# Engineering a Minibinder Against a TrmB Domain Protein

The target is a transcription regulator TrmB N-terminal domain-containing protein, or possibly one domain of it: MSDNQQTLENLLVDEQEISEEILHDLLNNYIRIGKQSGDLIPQDGFHELTAKQKAVIVLLSQRARQELDMVETEWLSPTEISEQSGVKKGTIYPTVRELNNGGLVEDDDGSYRIPSHSINQAREYIDGGEDDE

The starting design is a 68-residue helical minibinder: PSPATRAFLALVERGDLYEARRQIYRYIKENFAGNKRAQERLYKAMRAARTERQFLAVIRLVSRYEAQ

The site spans two stretches of the target. One runs from loop residues K35, Q36 and S37 into strand residues G38 and D39. The other runs from helical L68 into a loop, where acidic D69 and E72 flank hydrophobic M70 and V71.

All structures and binding outcomes here are computed, and none is measured. Each candidate is built from the current lead, the best design so far, and compared with it. Residues belong to the binder unless marked as the target's.

## 1. D16A/L17Y

Loop residue D16 makes no steady target contact, while L17 in helix 2 grazes target Q36. D16A/L17Y is predicted to tighten binding, and this candidate becomes the current lead.

Y17 now packs against target Q36, perhaps because its ring offers a broader surface, while A16 touches no target residue. Backbone hydrogen bonds appear from Y18 to target K35 and from R50 to target Q36, although R21 stops packing against target S37. Neither mutation can be credited alone.

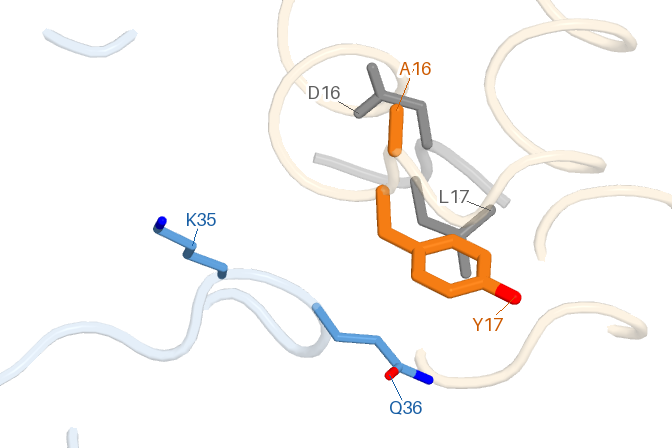
L17Y/D16A with target K35 and Q36, showing old side chains in gray, new ones in orange and target residues in blue. The close-ups each come from a single predicted structure, whose polar contacts are dashed; the discussion ignores those that don't recur across predictions.

## 2. Y25I/R50Q/F55S

Y25 in helix 2 lies across target D69 through E72. Loop residue R50 forms a salt bridge with target D39, and F55 in helix 4 brushes target Q36. Y25I/R50Q/F55S is predicted to weaken binding greatly.

No reliable complex emerges, so new contacts cannot be read. Isoleucine may cover too little of the target loop, and neutral glutamine cannot keep the salt bridge.

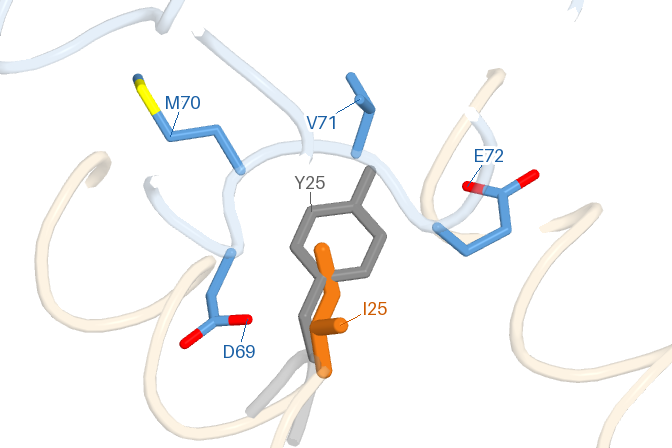
Y25I with target D69, M70, V71 and E72.

## 3. R21Q/A49H

R21 in helix 2 hydrogen-bonds to the backbone of target Q36 and S37, which loop residue A49 lightly touches. By the model's reckoning, R21Q/A49H binds far more weakly than the current lead.

Its placement is uncertain. Glutamine may be too short to reach that backbone, or histidine may crowd it.

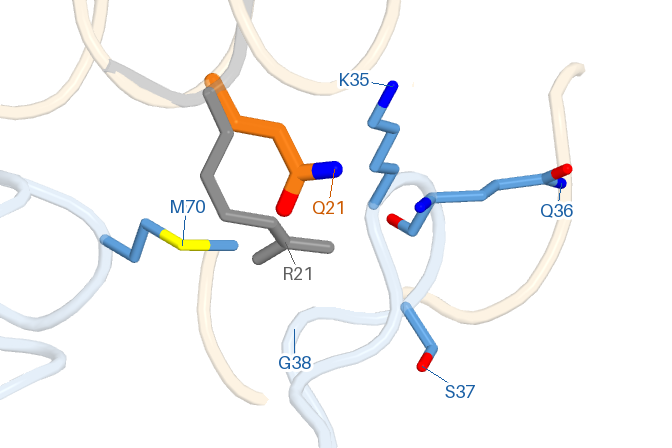
R21Q overlaid on the lead's pose, with target Q36, S37 and M70.

## 4. Y18S/R22D/R50L

In helix 2, Y18 rests against target K35 and M70, and R22 against target L68 and D69. R50 pairs with target D39. With Y18S/R22D/R50L in place, binding is expected to be much worse.

Plausibly, serine gives up aromatic packing, aspartate repels target D69, and leucine leaves target D39 unpaired.

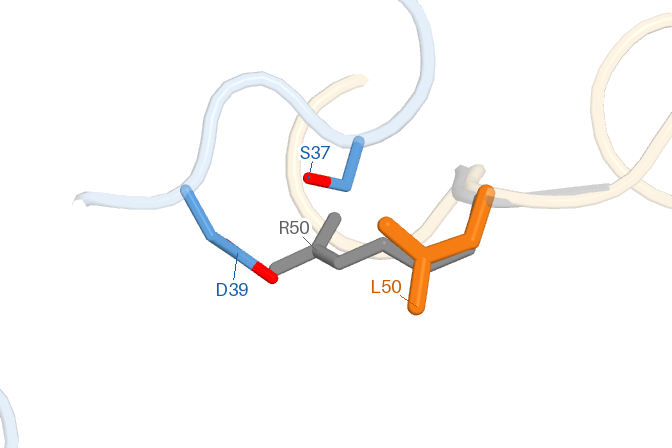
R50L overlaid on the lead's pose, with target S37 and D39.

## 5. Y43R/F55W

Y43 in helix 3 leans on target E72, and F55 skims target Q36. Compared with the current lead, Y43R/F55W shows a large loss of predicted affinity.

Arginine might seem suited to glutamate, but the ring's packing may matter more than charge. Alternatively, bulky tryptophan may disturb helix 4.

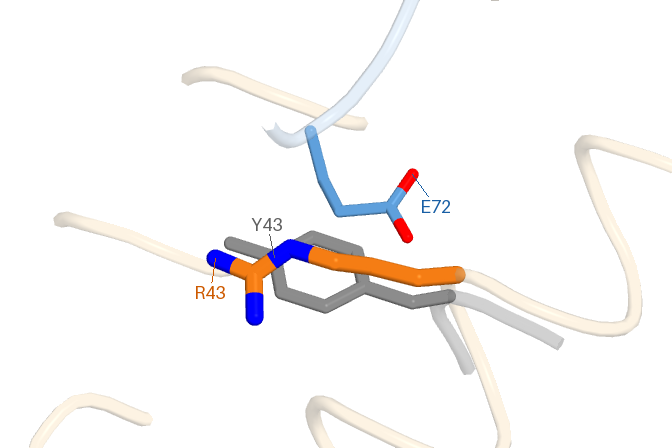
Y43R overlaid on the lead's pose, with target E72.

## 6. R14E/E19Q

Neither R14 in helix 1 nor E19 in helix 2 steadily contacts the target. In the predictions, R14E/E19Q falls far short of the current lead. The contacts do not explain this result.

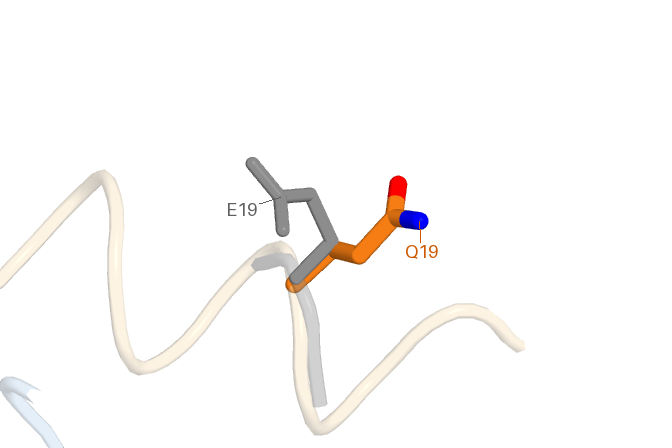
E19Q overlaid on the lead's pose, with no target residue close enough to draw.

## 7. R21W/R26P

R21 bonds to the backbone of target Q36 and S37, while R26, also in helix 2, forms a salt bridge with target D69. R21W/R26P probably loosens binding greatly, according to the model.

Tryptophan is unlikely to reproduce arginine's hydrogen bonds. Proline removes a charge and, lacking a backbone amide hydrogen, may distort the helix.

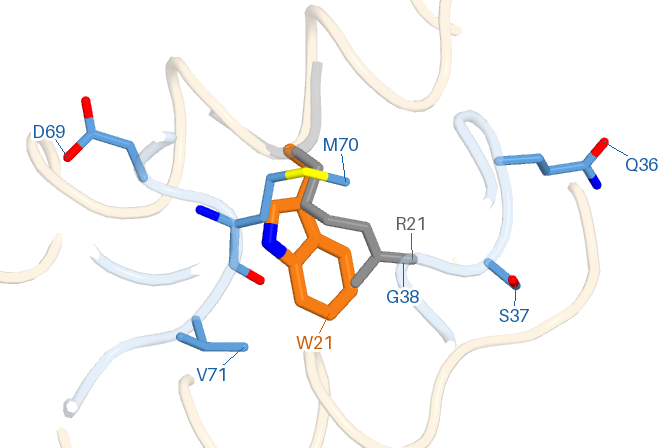
R21W overlaid on the lead's pose, with target Q36, S37 and M70.

## 8. R47Y/R50Y

R47 in helix 3 forms a salt bridge with target E72, as R50 does with target D39. Computation predicts that R47Y/R50Y weakens binding sharply.

Neutral tyrosines cannot replace either ion pair, so the binder may lose an anchor on both stretches of the site.

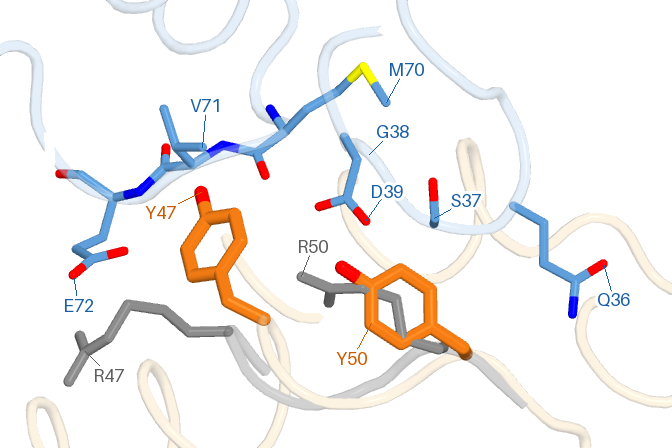
R47Y/R50Y overlaid on the lead's pose, with target S37, D39 and E72.

## 9. Y17W/R22M/R47N

Y17 contacts target Q36, R22 meets target L68 and D69, and R47 pairs with target E72. The model rates Y17W/R22M/R47N a much weaker binder than the current lead.

Removing two positive charges beside an acidic loop is a likely cause, though the larger ring may also fit poorly.

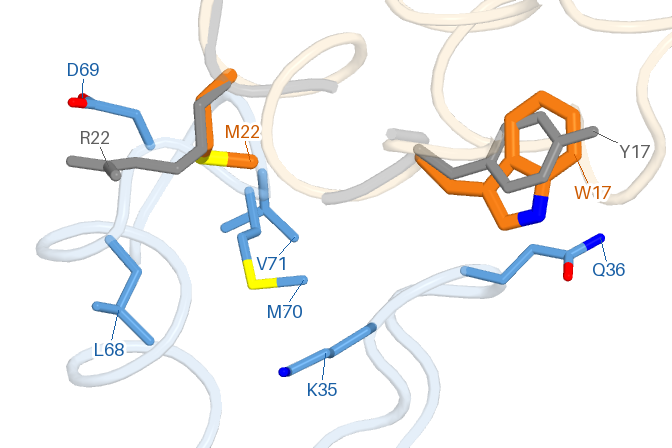
R22M/Y17W overlaid on the lead's pose, with target Q36, L68 and D69.

## 10. Y17K/Y18F

Y17 sits against target Q36, and Y18 against target K35 and M70. With Y17K/Y18F in place, predicted binding is far worse.

No dependable pose is found. Flexible lysine may be a poor substitute for a flat ring, whereas phenylalanine removes only a hydroxyl.

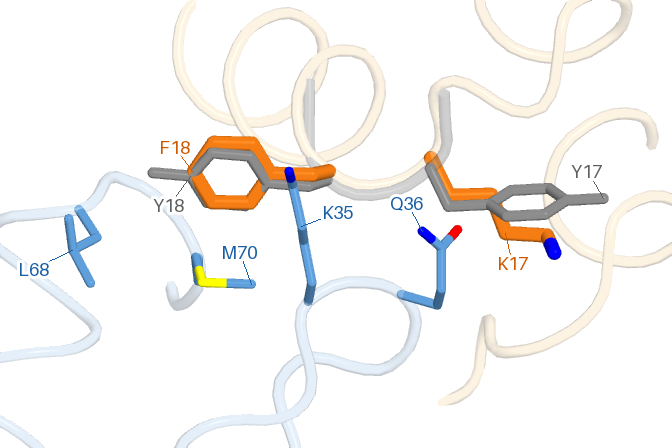
Y18F/Y17K with target K35, Q36, L68 and M70.

## 11. Y18F/A49V/E52P

Y18 contacts target K35 and M70, A49 grazes target Q36 and S37, and E52 in helix 4 has no steady target partner. Y18F/A49V/E52P shows a gain in predicted affinity and becomes the current lead.

F18 keeps the backbone bond to target K35 and now packs against target L68 and M70, which plausibly suit a less polar ring. V49 brushes target S37 and P52 target Q36, while R22 loses its hydrogen bond to the backbone of target L68. Any of the three mutations may contribute.

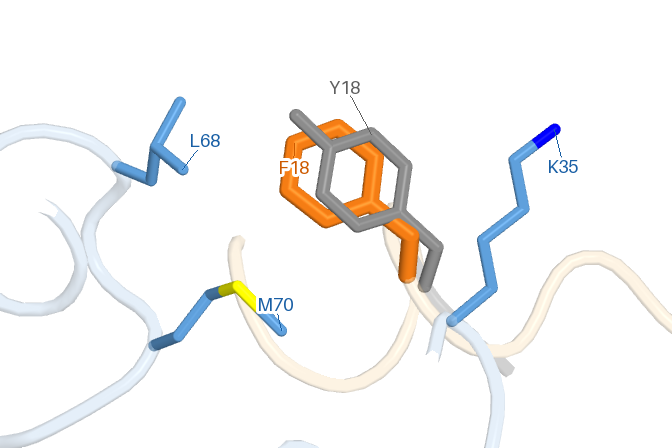
Y18F with target K35, L68 and M70.

## 12. Y17S/K36R/Y43R

Y17 rests on target Q36 and Y43 on target E72, while binder K36 in helix 3 makes no lasting contact. Y17S/K36R/Y43R is predicted to underperform the current lead by a wide margin.

Losing two aromatic contacts may be responsible. Y43R also appears in candidate 5, but neither candidate isolates it.

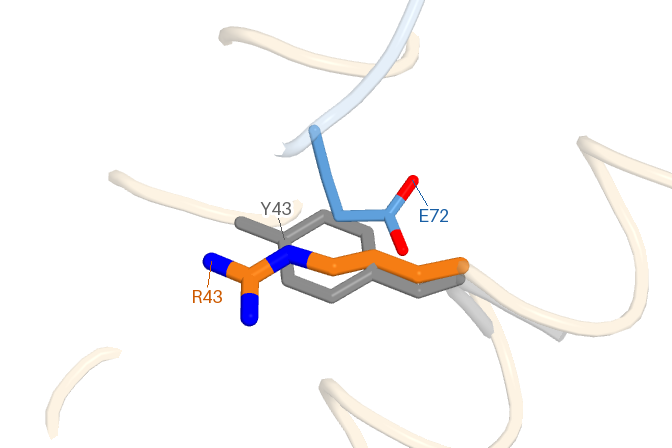
Y43R overlaid on the lead's pose, with target E72.

## 13. A16D/R41A

Neither loop residue A16 nor R41 in helix 3 steadily touches the target. A16D/R41A, which restores the original aspartate, is expected to tighten binding and becomes the current lead.

The new residues make no steady target contact either, so the interface leaves this gain unexplained.

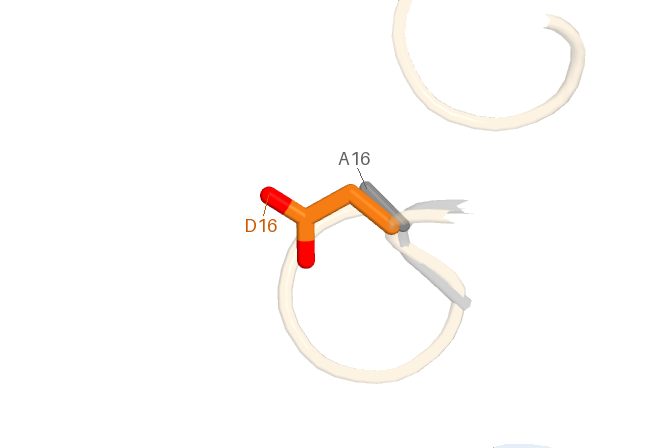
A16D, with no target residue close enough to draw.

## 14. Y17Q/F18Y/R26N

Y17 meets target Q36, F18 lies against target L68 and M70, and R26 pairs with target D69. Y17Q/F18Y/R26N is computed to weaken binding severely.

Earlier leads accommodate Y18, so the lost ring at position 17 or the lost salt bridge seems a likelier cause.

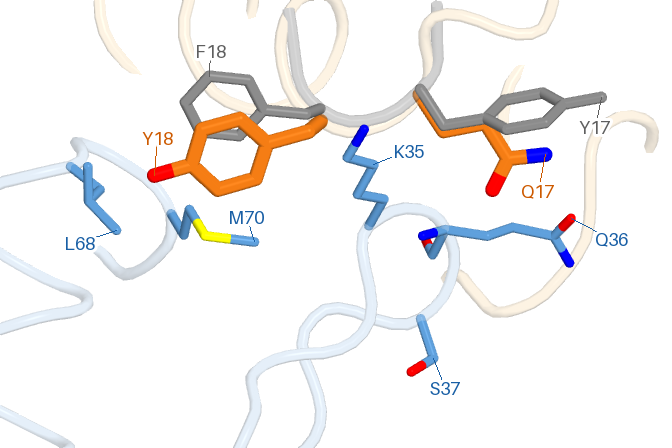
F18Y/Y17Q overlaid on the lead's pose, with target Q36, L68 and M70.

## 15. Y25Q/R26E/R47G

Y25 covers the target loop from D69 to E72, whose acidic ends pair with binder R26 and R47. By the model's estimate, Y25Q/R26E/R47G binds far more weakly than the current lead.

The ring and both positive charges disappear, and the new glutamate probably repels target D69.

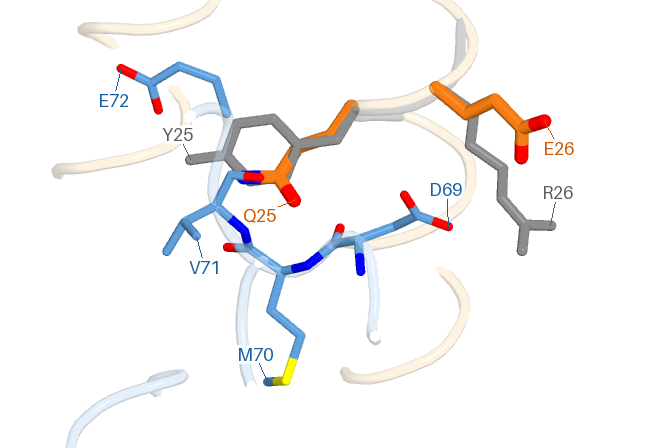
Y25Q/R26E overlaid on the lead's pose, with target D69 through E72.

## 16. F18W/R47H

F18 nestles against target L68 and M70, and R47 pairs with target E72. With F18W/R47H in place, binding is expected to be much worse.

Tryptophan may be too large for this patch, while histidine, shorter than arginine and mostly neutral, is unlikely to keep the salt bridge.

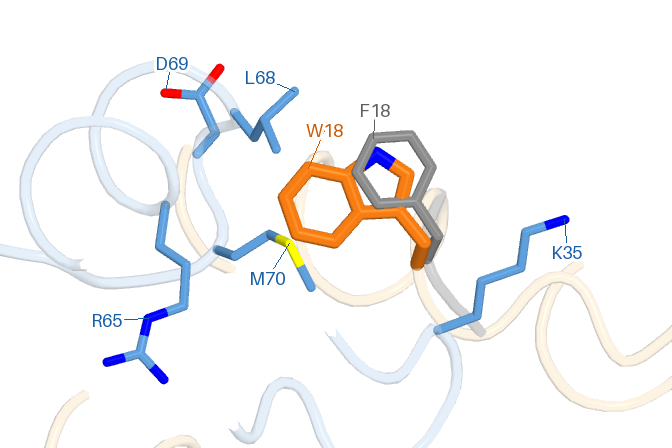
F18W overlaid on the lead's pose, with target K35, L68 and M70.

## What the target wants from a binder

Candidate 13 is the best design overall, carrying L17Y/Y18F/R41A/A49V/E52P relative to the start. It is predicted to bind far better than the starting design, through a confidently modelled interface.

Final sequence: PSPATRAFLALVERGDYFEARRQIYRYIKENFAGNKRAQEALYKAMRAVRTPRQFLAVIRLVSRYEAQ

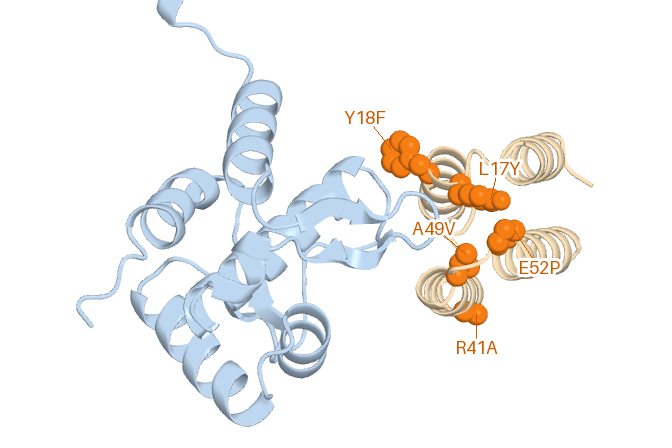
The final complex, with the target in pale blue, the binder in pale orange and side chains that differ from the start as orange spheres.

Every candidate combines mutations, and none of the rejected ones yields a trustworthy pose, so preferences at single positions remain inferences.

The predictions favor an interface centred on helix 2, with aromatic rings lying against the target's surface: Y17 on target Q36, F18 on target L68 and M70, and Y25 across target D69 through E72. Helix 3 adds Y43 on target E72.

They also favor long, positive side chains around these rings. R26, R47 and R50 pair with target D69, E72 and D39, respectively. R21 hydrogen-bonds to the backbone of target Q36 and S37, and R22 lies along target L68 and D69.

The predictions disfavor designs that neutralize or reverse these charges, trade the rings for nonaromatic side chains, introduce tryptophan at the interface or put proline within helix 2. Positions without target contacts also deserve care, since mutations there move predicted binding in both directions.